Sequence changes in a minibinder against the molybdenum cofactor carrier

The target is the molybdenum cofactor carrier: MAKASPLRLLLIVTGSTLRAEEMDRPLGYYLKQRIEGILSASADQAGSKLGHDLSDYQVRVIADFRWIHDEFLQSLPTISLGGPGVNALAHRWLEEVPISLAFNDRYFIQMDPDLNEPRVSIWGMDNPTTQIAVSIFLDRFLPPFLERCTLVPATSFDLDDEGEGEAETDPDEAEDD

The starting minibinder is: MLEEFARRLRRRPPDAVVELERDPDDGRLRIIVAFRDEDGNDVTIRLRGAPDQTLEEMLRSLAKVLRMEFAARRR

The two are predicted to dock like this:
Amino acid sequence: MAKASPLRLLLIVTGSTLRAEEMDRPLGYYLKQRIEGILSASADQAGSKLGHDLSDYQVRVIADFRWIHDEFLQSLPTISLGGPGVNALAHRWLEEVPISLAFNDRYFIQMDPDLNEPRVSIWGMDNPTTQIAVSIFLDRFLPPFLERCTLVPATSFDLDDEGEGEAETDPDEAEDD
Amino acid sequence: MLEEFARRLRRRPPDAVVELERDPDDGRLRIIVAFRDEDGNDVTIRLRGAPDQTLEEMLRSLAKVLRMEFAARRR
């Protein structure tokens, strides 16, 4: 009866402080839209290998506290957005992610060698510099990051059943799509 | 090996600095590369080696990152 559709998730994780909710989370949704635009454009090109290989990816923005407490989410390709002072994931990854790039000592991107783990941390000294760091990521590092994502195995799970279990207390507070 | 890497790097930004350090507390190797890119940005790349990572492996990782950085400019 239930058919599990293969699905892959790409996570964008933002901090949960008031500042991060006001500043970094909208930037997280911007990044999601830009990535989805690239996935759509690639899927529409005839013969696009990248678009075909990524056709089952969905992008989701989540809070750092959800990521920190969920080992399944921790196994997924992840982009952390916002600095270590407001984002617990970024703080954890300061010591775990071995390569750090600094541009003009104001825009920071962390990654693993060869993107062998599909995880990247992106932040600046404040919100405008975090926006610039995102732009640098989009221009220079997103294509190889997405290529790495093609190598991640698909996870079978039933998305249709998730909504019937426990209704979220606040799903409609996120409202409006 | 480090000298050869630094020589190759300096072909593009001739003023590039490459430093190798060993952390006195944990013994891990650290490589720092600093240069100015074609857009005028000061770029610093820091790699902290895993405890059993060789210098050669670290330099390969840095080369990959540098290719990502430079590839965006060669369109």

All structures and effects on binding described here come from computation, and none from experiment.

The first candidate changes the binder by D15T, R46E and K64R, and predicted affinity decreases sharply against the starting design, which serves as the reference until a candidate improves on it. In the reference, binder R46 in strand 3 pairs its backbone with target S100, binder K64 in helix 2 rests against target D114, and loop residue D15 makes no lasting contact. The candidate cannot be placed reliably on the target, so there are no new contacts to explain the loss or single out a change.

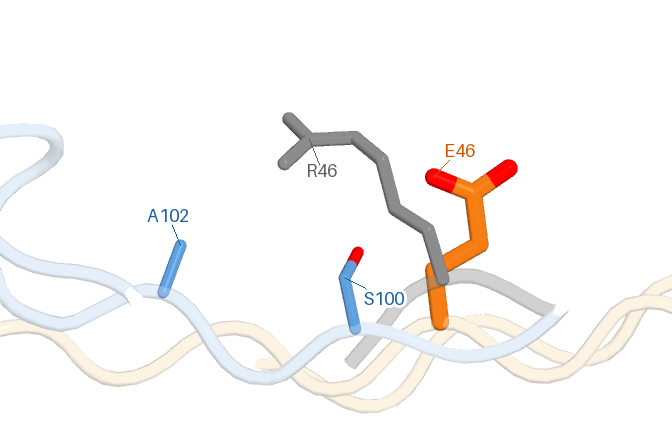
R46E near target S100 and A102, with the old side chain in gray, the new one in orange and target residues in blue. The close-ups each come from a single predicted structure, whose polar contacts are dashed; the text counts only contacts that most of the models share.

With D39V, predicted affinity stays about the same. The binder's loop aspartate forms a salt bridge with target R140, whereas valine only grazes that arginine. This charge pair appears to contribute little, and the starting design remains the reference.

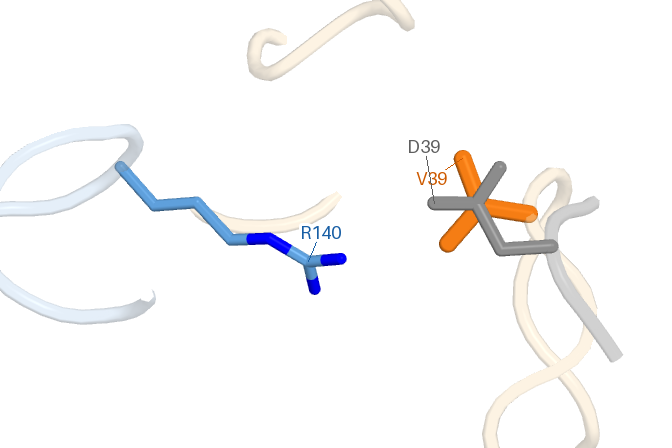
D39V with target R140.

E69Y is predicted to strengthen binding. The glutamate in binder helix 2 lies against target F103 and R140 and forms a salt bridge with the latter. Tyrosine gives up the bridge but keeps both neighbors, reaches target F141 and makes a backbone hydrogen bond with R140. An aromatic ring plausibly suits a site lined by phenylalanines better than a carboxylate does. Elsewhere, binder E38 gains a salt bridge to R140, and binder N41 gains a hydrogen bond to target Y107 while losing its packing against target N104. This candidate becomes the reference.

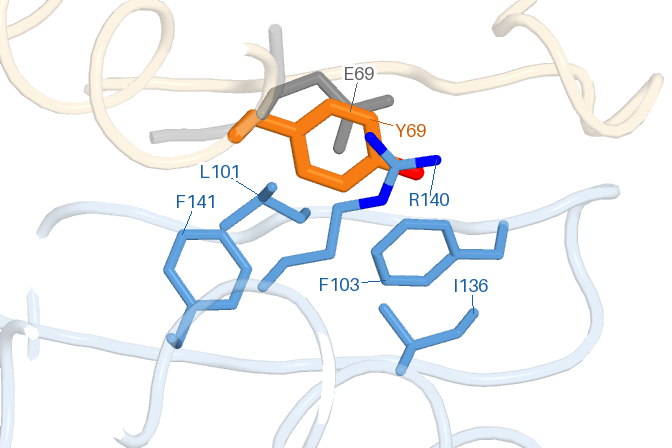
E69Y among target L101, F103, I136, R140 and F141.

Combining R46K, V65T and M68F greatly decreases predicted affinity. Lysine preserves the backbone pairing with target S100, while both changes in helix 2 lose hydrophobic contacts. Threonine at 65 still meets target I99 and L101 but no longer M111, and phenylalanine at 68 keeps target F141 and P144 but loses L115. A hydroxyl in a nonpolar site, or a rigid ring in place of flexible methionine, could be responsible, though neither is tested alone. The changes are dropped.

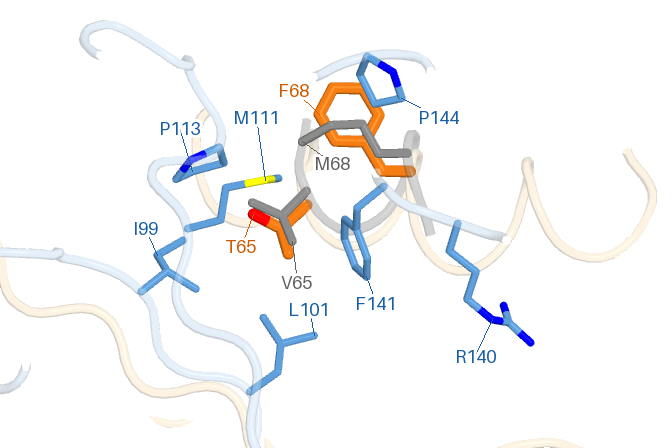
M68F and V65T with target residues including I99, L101, M111, F141 and P144.

V43Y, in strand 3, is predicted to weaken binding severely. The binder's valine sits against target F103. Tyrosine also reaches target Y107 and I136, but the binder shifts: its N41 loses hydrogen bonds to target N104 and Y107, and its D42 loses backbone pairing with N104. New contacts, including a salt bridge from binder R46 to target D105, do not compensate. The ring seems too large to fit without disturbing this end of the strand, and valine stays.

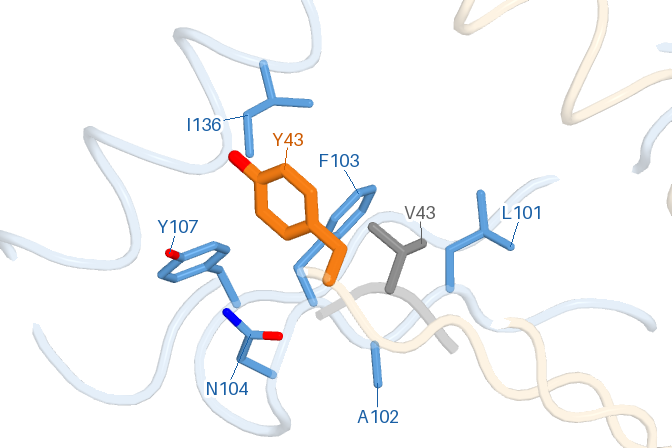
V43Y beside target F103, N104, Y107 and I136.

For V43I, R48H and R74N together, predicted affinity decreases steeply. Isoleucine only brushes target F103 and Y107, and the same hydrogen bonds from binder N41 and D42 disappear. Further along strand 3, R48 has a salt bridge to target E95 and backbone pairing with target P98, whereas histidine hardly reaches P98 and I99. Binder position 74 has no stable contact in either form. Both ends of the strand appear to loosen, so the loss cannot be assigned to one change, and the reference stands.

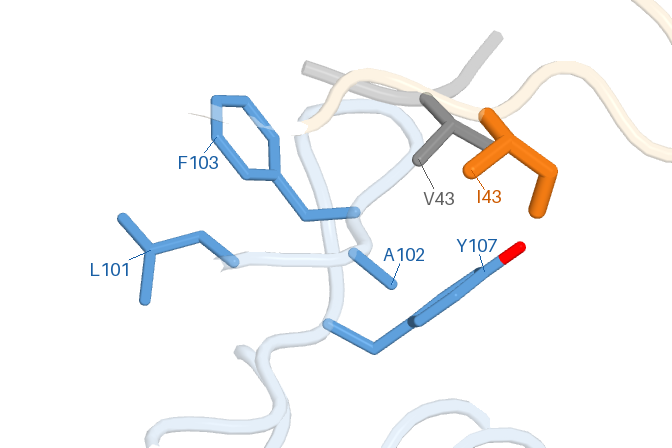
V43I with target L101, A102, F103 and Y107.

E38D leaves predicted affinity essentially unchanged and is not kept. The shorter side chain loses the salt bridge from this binder loop to target R140. As at position 39, the bridge seems dispensable, perhaps because water competes well for exposed charges.

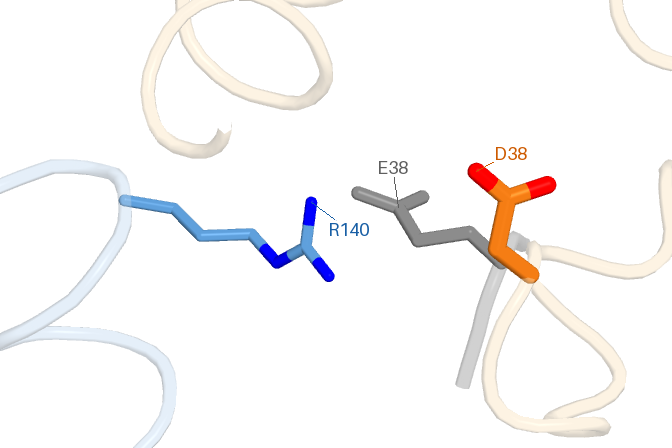
E38D with target R140.

The next candidate carries L47Y, Q53E and A72G, and predicted affinity increases. In strand 3, leucine touches only target I99, while tyrosine also covers P98 and P113. Aromatic rings often stack well on prolines, which makes this a plausible source of the gain, although it is not isolated. Binder E53 now lightly touches P113 from a loop, and G72 in helix 2 replaces alanine's packing against target R140 with a backbone hydrogen bond. Binder K64 packs less closely with target D114. All three changes enter the reference.

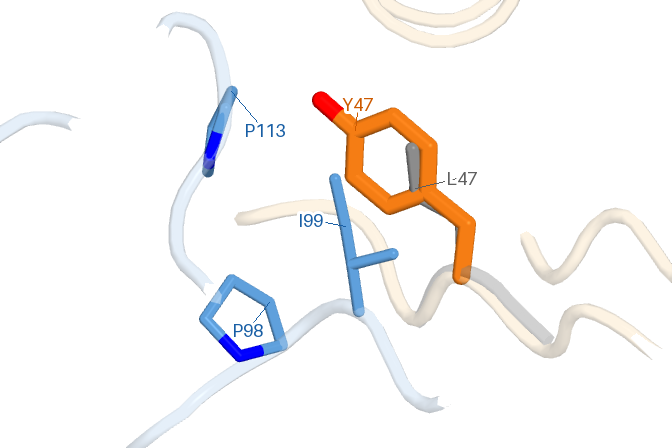
L47Y against target P98, I99 and P113.

R73E has little effect on predicted binding. The binder's loop arginine makes only a glancing contact with target D139, and glutamate instead settles against target R140. Meanwhile, binder E38 loses its bridge to R140 and binder N41 its hydrogen bond to target Y107. The gains and losses may cancel or may all be minor, and R73 is retained.

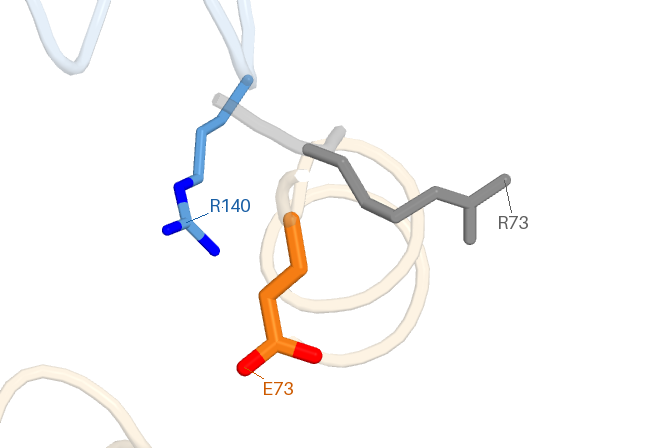
R73E beside target R140.

Pairing D42N with R73E also leaves predicted affinity about level, so neither is adopted. Asparagine in strand 3 makes the same backbone hydrogen bonds with target N104 as aspartate, suggesting that the charge at 42 is unimportant. Binder E73 again lies against target R140 as the E38 bridge disappears.

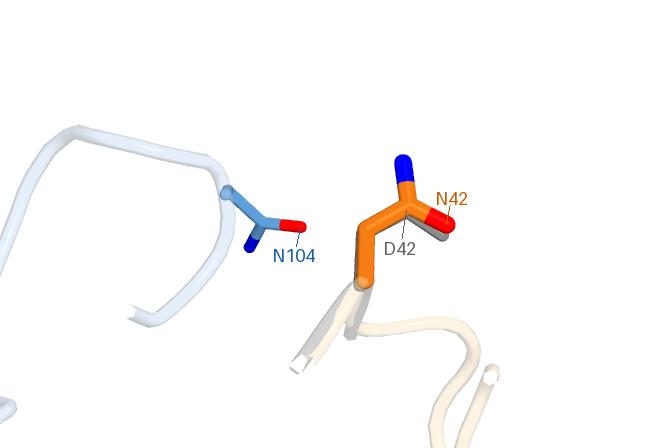
D42N with target N104.

Y69F, G72A and R74Q are together predicted to neither strengthen nor weaken binding appreciably. Phenylalanine keeps tyrosine's contacts with target F103, R140 and F141, including the backbone hydrogen bond, so the hydroxyl seems unnecessary. Alanine loses glycine's hydrogen bond to R140, glutamine loses the salt bridge that R74 makes with target D139 in this reference, and binder R73 moves against R140 despite their like charges. The reference is unchanged.

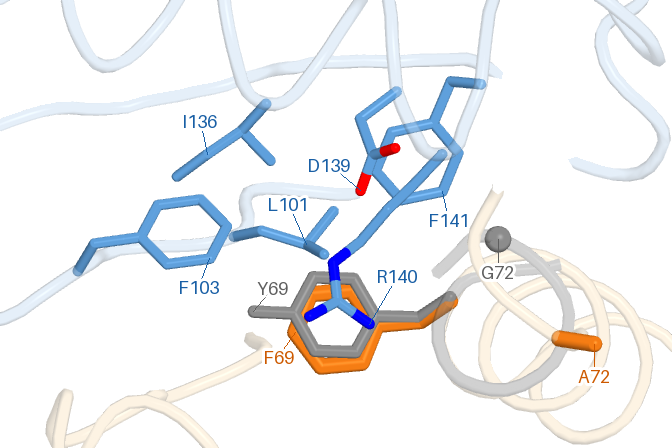
Y69F and G72A with target residues including F103, D139, R140 and F141.

With E38P, Y69L and G72A, predicted affinity again holds steady. Leucine still contacts target F103 and F141 and keeps the backbone hydrogen bond to target R140, though it no longer packs against that arginine. Binder A72 only skims R140, and the salt bridges to it from binder positions 38 and 39 both vanish. Position 69 therefore seems to need hydrophobic bulk more than aromaticity. These changes are not carried forward.

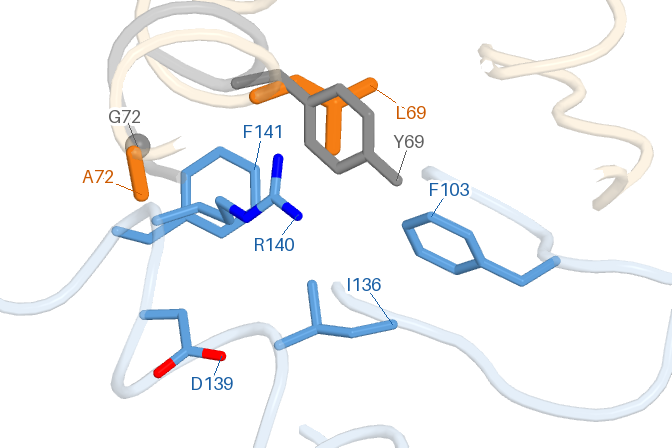
Y69L and G72A near target F103, I136, D139, R140 and F141.

K64R alone makes no appreciable difference to predicted affinity, and lysine stays. Either side chain forms a salt bridge from helix 2 to target D114. This tolerance suggests that the first candidate's loss comes from another change, more likely R46E at the interface than D15T, although the reference has changed since then.

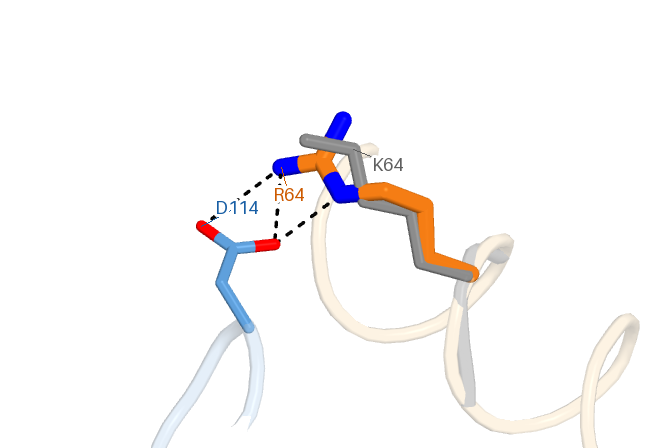
K64R with target D114.

Y47A with S61N is predicted to weaken binding. Alanine is left with faint contacts to target P98 and I99 and none to P113, all of which tyrosine covers. Binder position 61, in helix 2, touches P113 as either serine or asparagine. Removal of the ring is thus the likelier cause, and new contacts from binder V65 to I99 and P113 do not make up for it. Both changes are discarded.

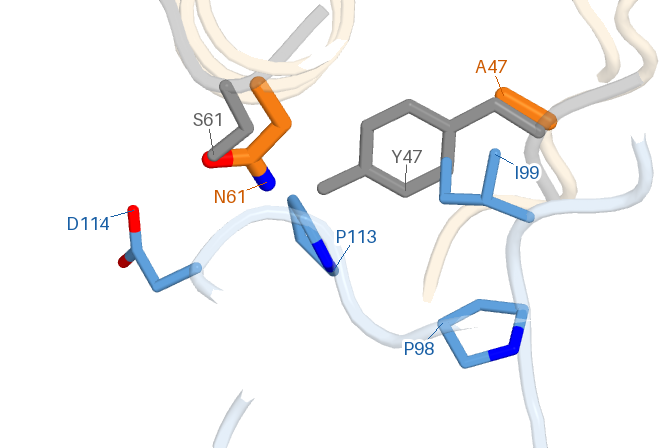
Y47A and S61N with target P98, I99, P113 and D114.

When P13A and N41T are introduced, predicted affinity increases. Binder position 13 lies in a loop with no lasting target contact before or after. At the start of strand 3, threonine exchanges asparagine's hydrogen bonds to target N104 and Y107 for packing against target F103. Its methyl group and its preference for strands may both help, though an indirect effect of P13A cannot be excluded. The gain comes even as binder E38 and D39 lose their bridges to target R140 and binder R73 moves against that like charge. This candidate becomes the reference.

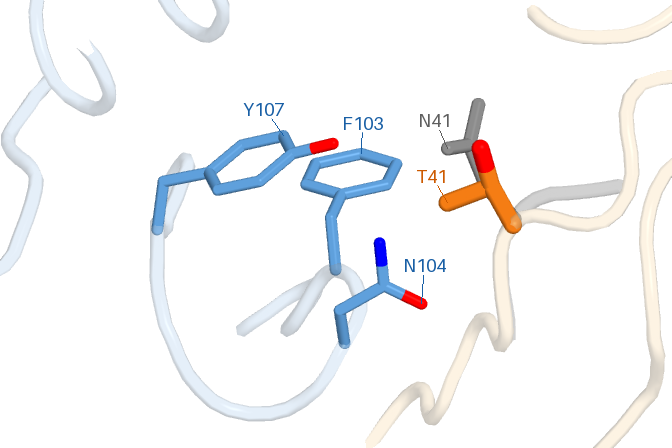
N41T beside target F103, N104 and Y107.

T44N, E53T and F70T leave predicted affinity much as it is and are not kept. Asparagine at 44 maintains the strand's backbone pairing with target A102, threonine at 53 loses only a marginal touch on target P113, and position 70 in helix 2 has no persistent contact either way. Binder Y69 gains contact with target I136 and binder R73 leaves target R140. The main interactions survive, which probably explains the neutral result.

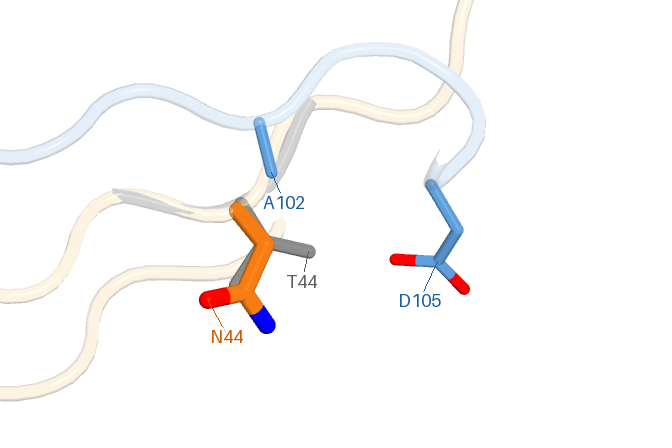
T44N with target A102 and D105.

The best design overall carries P13A, N41T, L47Y, Q53E, E69Y and A72G, and is predicted to bind far more strongly than the starting design: MLEEFARRLRRRAPDAVVELERDPDDGRLRIIVAFRDEDGTDVTIRYRGAPDETLEEMLRSLAKVLRMYFAGRRR

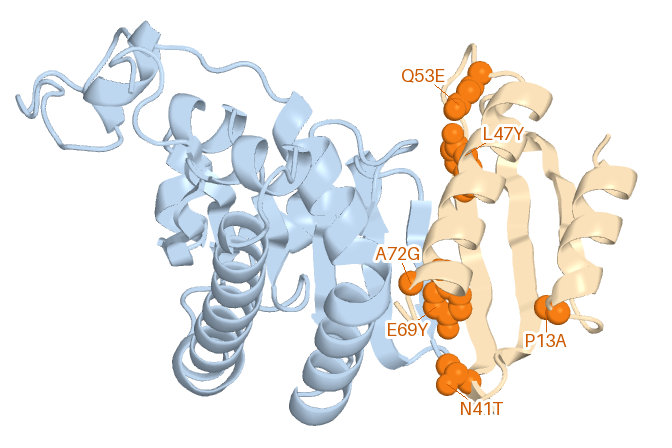
The final complex, with the target in pale blue, the binder in pale orange and side chains that differ from the start as orange spheres.

The predictions favor a binder whose strand 3 pairs its backbone, at positions 42, 44, 46 and 48, with target N104, A102, S100 and P98. Between these anchors, they favor compact branched side chains against target F103, threonine at 41 and valine at 43, and a large ring at 47 across target P98, I99 and P113. Binder I45 covers target L101 but is never varied.

In helix 2, the favored design keeps valine at 65 against target L101 and M111, methionine at 68 against target L115, F141 and P144, and a sizeable hydrophobic residue at 69 against target F103 and F141. Lysine or arginine at 64 can pair with target D114, while loop salt bridges to target R140 appear optional. The predictions argue against enlarging binder position 43 or trimming 47 and, less certainly because the changes come in groups, against R46E, R48H, V65T and M68F.